Side-chain replacements in a nanobody against an ArsR family regulator

The target is a bacterial transcriptional regulator of the ArsR family. Its site is a helical surface where hydrophobic side chains lie among acidic and basic ones.

Target sequence: MDADSLSRAFAALADPTRRDLLSRLTLGDATVGELAAPYDMSLQAVSKHLTVLESAGLVTRRRDAQRRPVHLDAEVLGELTDWIDRHRAAAEARYSRLDEVLQQLEDPVPSSTPRSTDSPEGPP

Starting nanobody, numbered sequentially along the chain: EVQLVESGGGVVQPGGSLRLSCVASRITSRLSLMAWYRQTPGNQRDWLATIIGFLPAYYADSVKGRFTVSRDNAKNTVYLQMNSLRPEDTALYYCRDILRDYWGQGTLVTVSS

Computed backbone of the complex, before any changes:
Amino acid sequence: MDADSLSRAFAALADPTRRDLLSRLTLGDATVGELAAPYDMSLQAVSKHLTVLESAGLVTRRRDAQRRPVHLDAEVLGELTDWIDRHRAAAEARYSRLDEVLQQLEDPVPSSTPRSTDSPEGPP
Amino acid sequence: EVQLVESGGGVVQPGGSLRLSCVASRITSRLSLMAWYRQTPGNQRDWLATIIGFLPAYYADSVKGRFTVSRDNAKNTVYLQMNSLRPEDTALYYCRDILRDYWGQGTLVTVSS
């Protein structure tokens, strides 16, 4: 994924409505009408969101089909998640190494030892 | 080739809990686009939940609040925690790799008194 495509994908997913639309499309293709029903939004407003997702390559639309379904492009989404996962994994590895170093710098828990009963006797 | 193996199914009383596992073999890749489905005899597979990487998990209304998905990338495993189980949750449960459209063989959950 090139840098421009990555930037467009992140920009498209900055909006919570667009994130919810994408999640719904993981269930399968849907028309604009089907996607709009739960939002109390106009079809035009939902279509604008879908256009942003389409421009980012995250969905495609069959403009010549009778139903005009919207289809999730799982490959583009997968590339975005790969990028995020790689950066998260690198960060977690750094934090894990830091935790190991910090644990190595802490003293071990002292073992229990019986107390000696020998005490010096003081003069009255 | 990806193989998905579900496990953790069994017989449980209503109100009980089960945790299903889906192990992805041969792929060190992302468990970020995985879903759970279930199927009762004579019916199509019903979608239950989806993990979408960096997004909140998405749930069907019928299981929201009772089921929770999670993943452990170190073990190549996705989980479905099922609480407050009901007899209608009796089904064969499948995991799916959304990106590659691979399915497991399923694990049977039976909820009965």

All structures and effects here come from computation and interface scoring, with no experimental measurement. Each variant is compared with the reference, the best design so far, and every replacement is in the binder.

The first variant combines p.Thr50Ser and p.Ile52Ser in CDR2 with p.Arg96Ala in CDR3, and predicted affinity falls. In the reference, Thr50 rests on target Thr26, Ile52 lies against target Ser23, Thr26 and Leu77, and Arg96 grazes target Thr26. No reliable pose emerges, perhaps because the shorter side chains leave this patch underfilled.

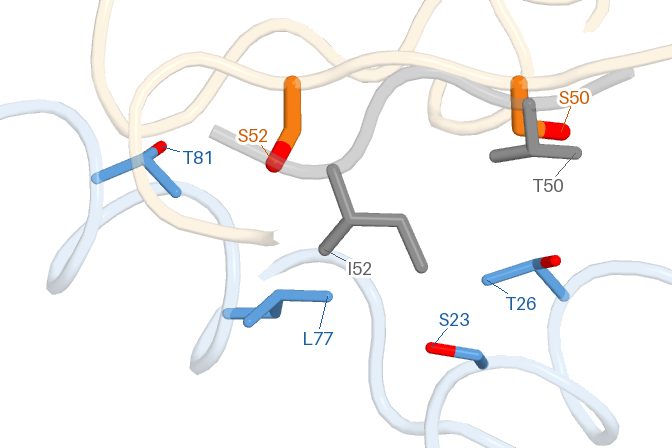
p.Ile52Ser and p.Thr50Ser on the reference pose near target Ser23, Thr26 and Leu77, with old side chains gray, new ones orange and target residues blue. The close-ups each come from a single predicted structure, whose polar contacts are dashed; the discussion ignores those that don't recur across predictions.

With p.Arg30Tyr and p.Ser32Gln in CDR1, plus p.Arg96Tyr, computed binding goes down. Arg30 had hydrogen-bonded to the backbone of target Gly78, and Ser32 to target Asp85. The variant cannot be placed with confidence; a longer side chain at 32 may crowd the helix.

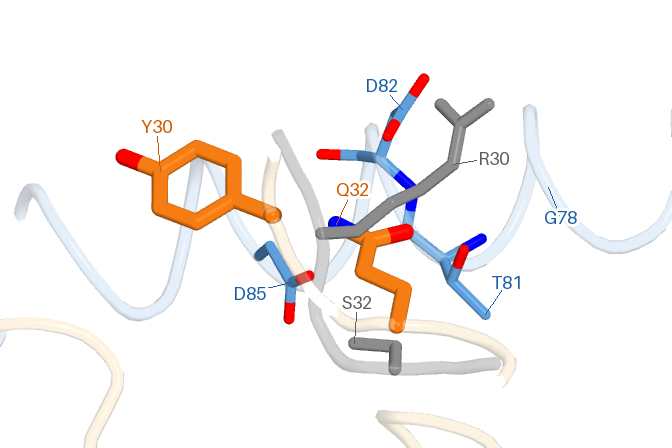
p.Arg30Tyr and p.Ser32Gln on the reference pose, with target Gly78, Thr81, Asp82 and Asp85.

The combination of p.Leu33Ile, p.Gly53Asn and p.Leu99Ile is inferior by the score. Leu33 had touched target Leu77, Leu99 had covered target Ala74 and Glu75, and Gly53 had skimmed target Thr81. Isoleucine keeps leucine's hydrophobicity but branches nearer the backbone, so shape may matter, though the uncertain pose leaves the cause open.

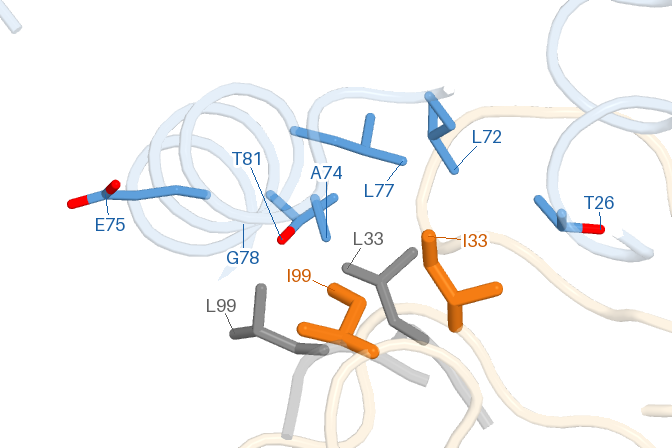
p.Leu33Ile and p.Leu99Ile beside target Ala74, Glu75 and Leu77.

Pairing p.Ile52Tyr with p.Phe54Ser is predicted to destabilize the complex. Phe54 had nestled among target Leu13, Leu80, Thr81 and Ile84, a mostly nonpolar patch that serine would cover poorly, while tyrosine may overfill the space at 52. No dependable pose is available to check either idea.

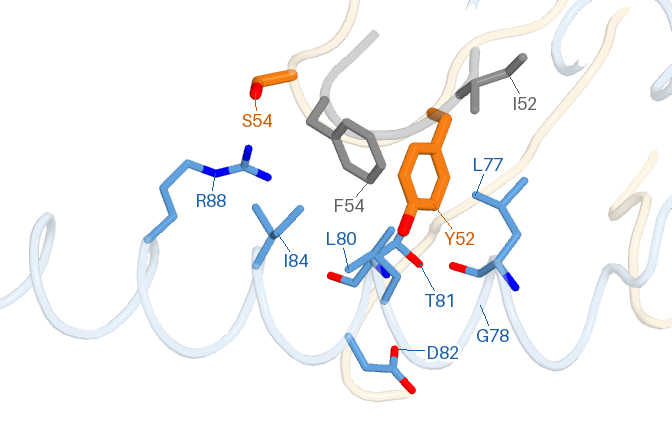
p.Ile52Tyr and p.Phe54Ser on the reference pose, with target Leu77, Leu80, Thr81 and Ile84.

With p.Tyr58Thr and p.Leu99Arg, predicted affinity rises. Tyr58 had leaned on target Ser23 and Arg24, whereas Thr58 hydrogen-bonds to Ser23 and touches target Arg19. Arg99 adds what leucine cannot: salt bridges to target Glu75 and Asp82. The pose shifts, drawing framework Tyr37 into a hydrogen bond with target Thr26, which Thr50 and Ile52 leave. Either replacement could drive the gain, and both enter the reference.

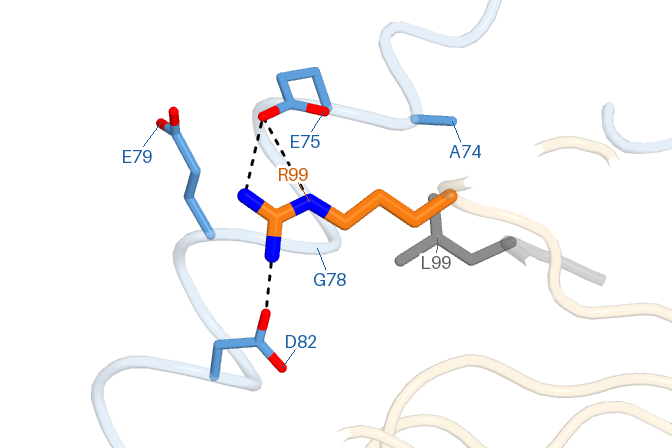
p.Leu99Arg among target Glu75, Gly78, Glu79 and Asp82.

Introducing p.Leu55Arg and p.Thr58Arg makes the modelled interface deteriorate sharply, leaving no trustworthy pose. Leu55 had been touching target Leu13, and Thr58 target Arg19 and Ser23. Two new positive charges near that arginine plausibly meet repulsion.

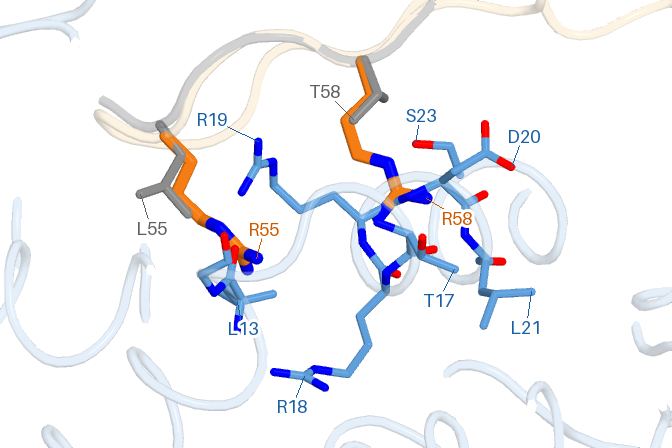
p.Thr58Arg and p.Leu55Arg on the reference pose, with target Leu13, Arg19 and Ser23.

For p.Leu55Met with p.Ala57Pro, computed binding goes up. Position 55 trades target Leu13 for Arg19, against which flexible, uncharged methionine can lie. Position 57 has no lasting contact before or after, so any benefit from proline may come from stiffening CDR2. The pose moves again: Ile52 gains target Ser23, and Tyr37 loses its hydrogen bond. Both replacements are kept.

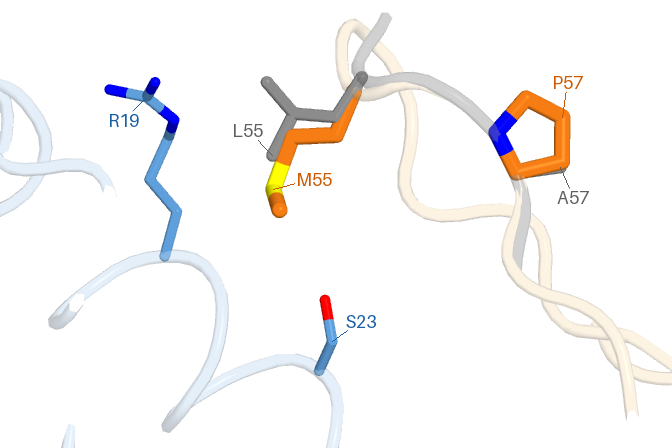
p.Leu55Met and p.Ala57Pro near target Arg19 and Ser23, with the old binder laid onto the new pose.

Combining p.Phe54Met with p.Met55Arg is far inferior by the score. The ring that covered target Thr81 and Ile84 is gone, and arginine takes the position that lay against target Arg19. Like charges may again be the problem, although the pose is too uncertain to tell.

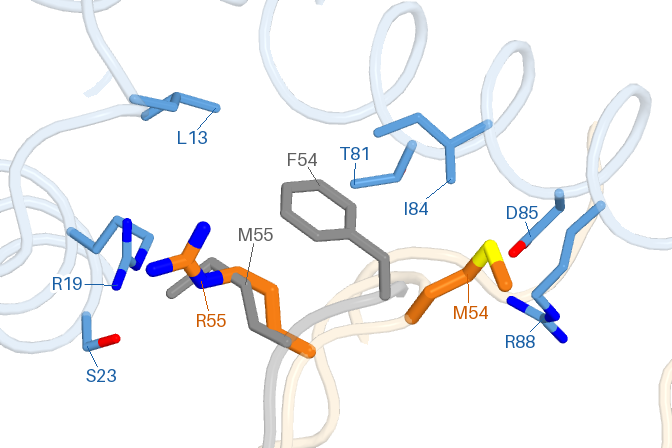
p.Met55Arg and p.Phe54Met on the reference pose, with target Arg19, Thr81 and Ile84.

With p.Arg30Gln, p.Phe54Pro and p.Arg99Lys, predicted affinity rises greatly. Gln30 touches target Asp82 as arginine did. Pro54 retains target Ile84 and exchanges Thr81 for Arg88. Lys99 keeps the salt bridge to target Asp82 but gives up the one to Glu75. Meanwhile, Ser32 gains a hydrogen bond to the target backbone at Asp82, and Tyr37 recovers its bond to target Thr26. Compact proline may let the loops seat better, but the three effects cannot be separated. This becomes the reference.

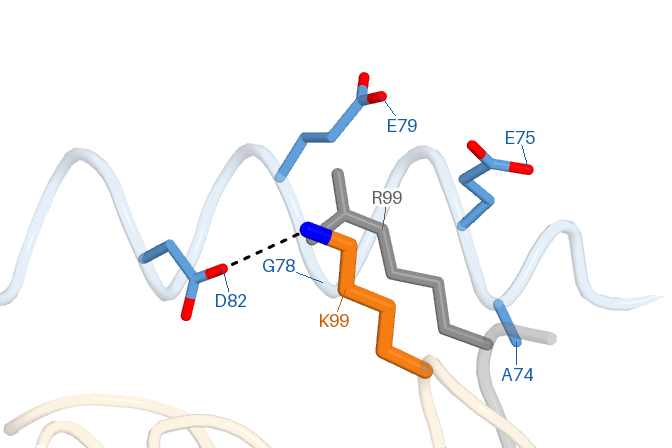
p.Arg99Lys beside target Glu75, Gly78 and Asp82.

Restoring three starting residues through p.Gln30Arg, p.Pro54Phe and p.Thr58Tyr sends computed binding steeply down. Arg30 now meets target Arg86, a like charge, and Phe54 touches target Ile84 without reaching Arg88. Tyr58 lies along target Ser23, Arg24 and Leu27 but lacks threonine's hydrogen bond. Ser32 loses its backbone bond and Tyr37 its target contacts, suggesting that bulkier residues disturb the wider fit.

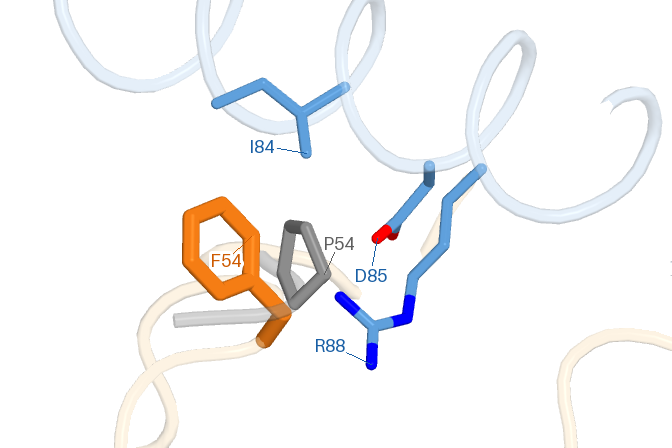
p.Pro54Phe next to target Ile84, Asp85 and Arg88.

The pair p.Gly53Tyr and p.Pro54Gln is predicted to destabilize the complex severely. Tyr53 takes over proline's contacts with target Ile84 and Arg88, while Gln54 only brushes Arg88. Ser32 gains a hydrogen bond to target Asp85 but loses those to Thr81 and Asp82. Covering the same patch from a neighboring position seems to cost CDR1 its fit.

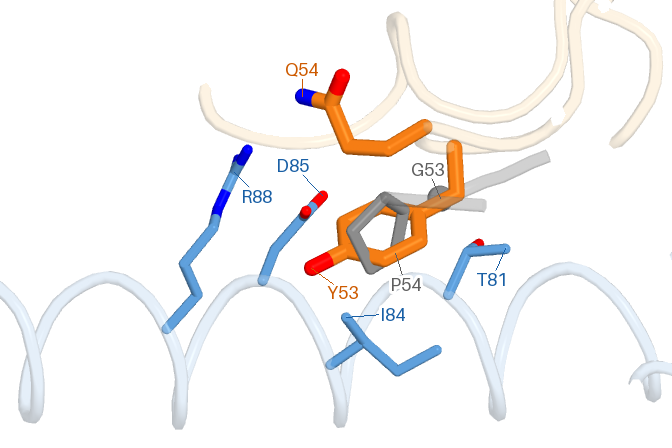
p.Gly53Tyr and p.Pro54Gln with target Thr81, Ile84, Asp85 and Arg88.

Under p.Pro54Glu and p.Ile98Asn, the modelled interface deteriorates greatly and no convincing pose remains. Pro54 had rested on target Ile84 and Arg88, and Ile98 on target Thr26. Glutamate could in principle pair with the arginine, but both replacements put polar groups where nonpolar ones fitted, a likely cost.

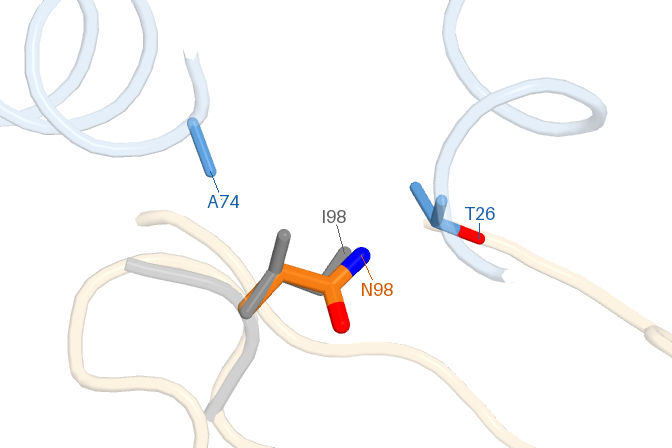
p.Ile98Asn on the reference pose, near target Thr26 and Ala74.

A variant carrying p.Leu33Arg and p.Lys99Arg is much inferior by the score, with no settled pose. Leu33 had lain on target Leu77 and Gly78, a poor place to bury a charge. Because earlier references accommodated Arg99, with a salt bridge to target Asp82 like lysine's, position 33 is the likelier cause.

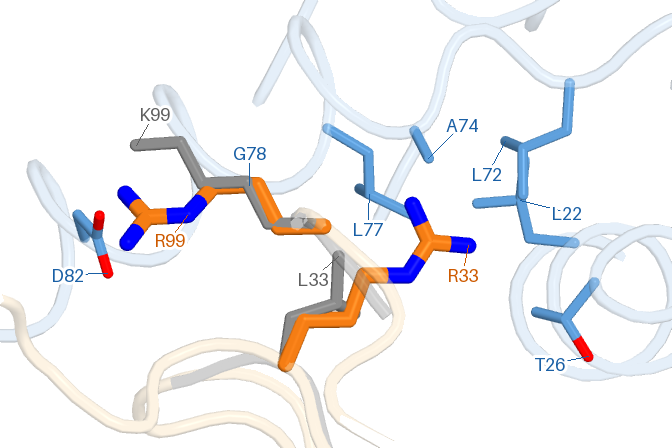
p.Lys99Arg and p.Leu33Arg on the reference pose, with target Leu77, Gly78 and Asp82.

With p.Gln30Arg and p.Lys99Leu, predicted affinity falls steeply. Leu99 still touches target Glu75 and Gly78 but cannot form lysine's salt bridge to Asp82. Arg30 keeps contact with target Asp82 while again approaching Arg86, and Ser32 loses its backbone hydrogen bond. Lost attraction and added repulsion probably act together.

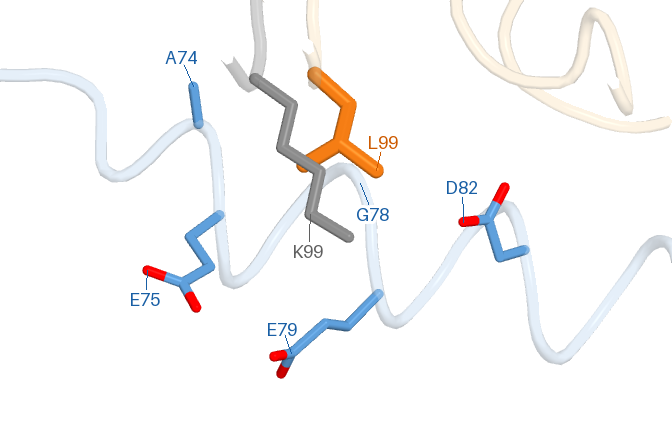
p.Lys99Leu among target Glu75, Gly78 and Asp82.

Computed binding goes far down with p.Pro56Asn and p.Thr58Leu. The backbone of Pro56 had hydrogen-bonded to target Arg19, whereas Asn56 makes no lasting contact. Leu58 touches target Ser23 but has no hydroxyl to bond with it, and loses target Arg19 and Asp20. Tyr37 also lets go of target Thr26 and Leu27. New packing by Trp47 and Ile52 apparently fails to compensate.

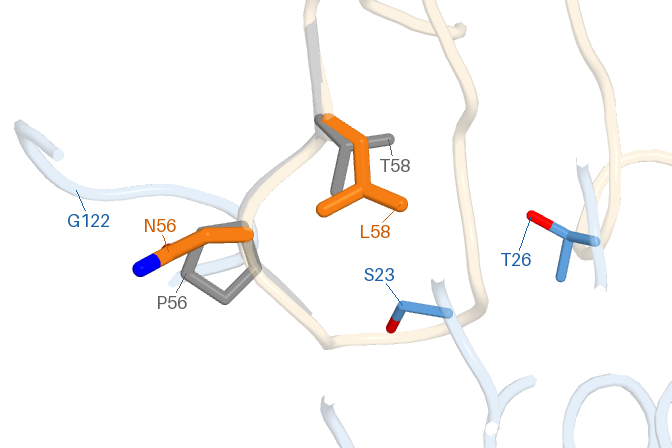
p.Thr58Leu and p.Pro56Asn with target Ser23 and Thr26, the old binder laid onto the new pose.

Together, p.Met55Arg and p.Thr58Ile are predicted to destabilize the complex strongly, and the pose is unresolved. Isoleucine shares threonine's branching but cannot repeat its hydrogen bond to target Ser23. Arginine again replaces a residue that touched target Arg19. Every variant with Arg55 fares badly, though each carries a second replacement.

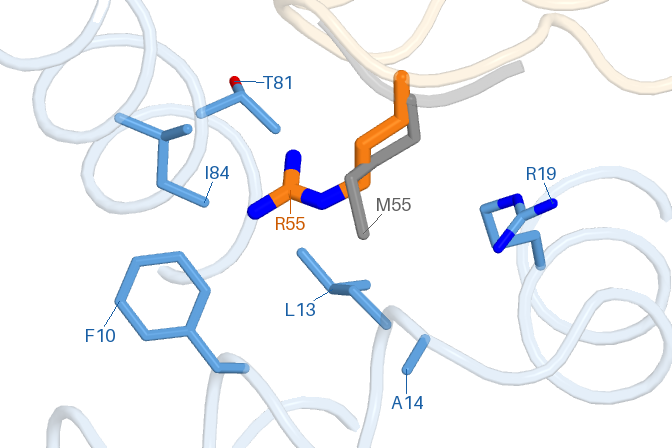
p.Met55Arg on the reference pose, near target Leu13 and Arg19.

With p.Leu33Phe, p.Pro56Gln and p.Lys99Asn, the modelled interface deteriorates heavily, without a credible pose. Phenylalanine may be too bulky against target Leu77 and Gly78, glutamine may loosen the backbone that bonded to target Arg19, and neutral asparagine cannot form the salt bridge to target Asp82.

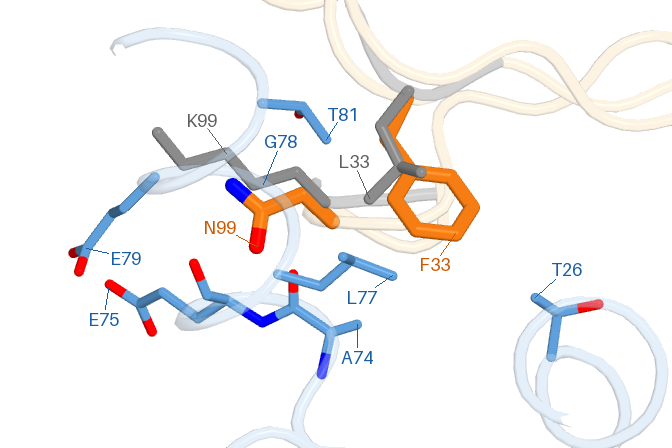
p.Lys99Asn and p.Leu33Phe on the reference pose, with target Glu75, Leu77 and Gly78.

The best design overall carries p.Arg30Gln, p.Phe54Pro, p.Leu55Met, p.Ala57Pro, p.Tyr58Thr and p.Leu99Lys. It is far superior to the start by the score, and its interface is predicted with confidence.

Final sequence: EVQLVESGGGVVQPGGSLRLSCVASRITSQLSLMAWYRQTPGNQRDWLATIIGPMPPTYADSVKGRFTVSRDNAKNTVYLQMNSLRPEDTALYYCRDIKRDYWGQGTLVTVSS

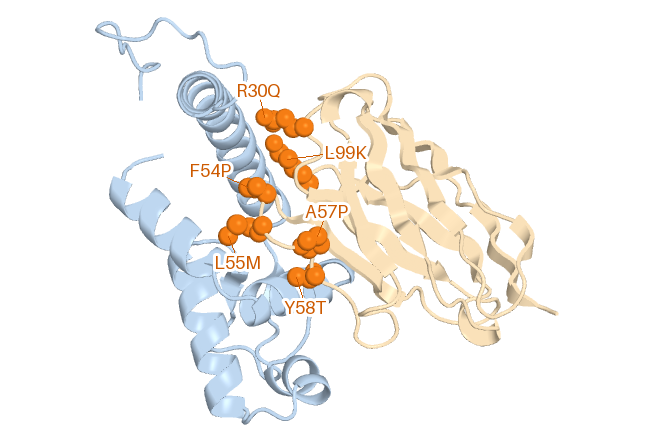
The final complex, with the target pale blue, the binder pale orange and side chains that differ from the start as orange spheres.

Against this target, the predictions favor a positive side chain at binder position 99 to pair with target Asp82, small Ser32 to hydrogen-bond with target Thr81 and Asp82, and neutral glutamine at 30. In CDR2 they favor compact Pro54 on target Ile84 and Arg88, uncharged Met55 and the Pro56 backbone at target Arg19, and a small hydroxyl side chain at 58 for target Ser23. Leu33, Ile52 and Ile98 supply nonpolar packing, while framework Tyr37 bonds to target Thr26 and Arg71 pairs with target Asp85.

The predictions disfavor arginine near target Arg19 or Arg86, charge or extra bulk at binder position 33, polar side chains at 54, and loss of the hydroxyl of Thr58. Because the replacements always come in groups, each of these preferences is an inference from combinations.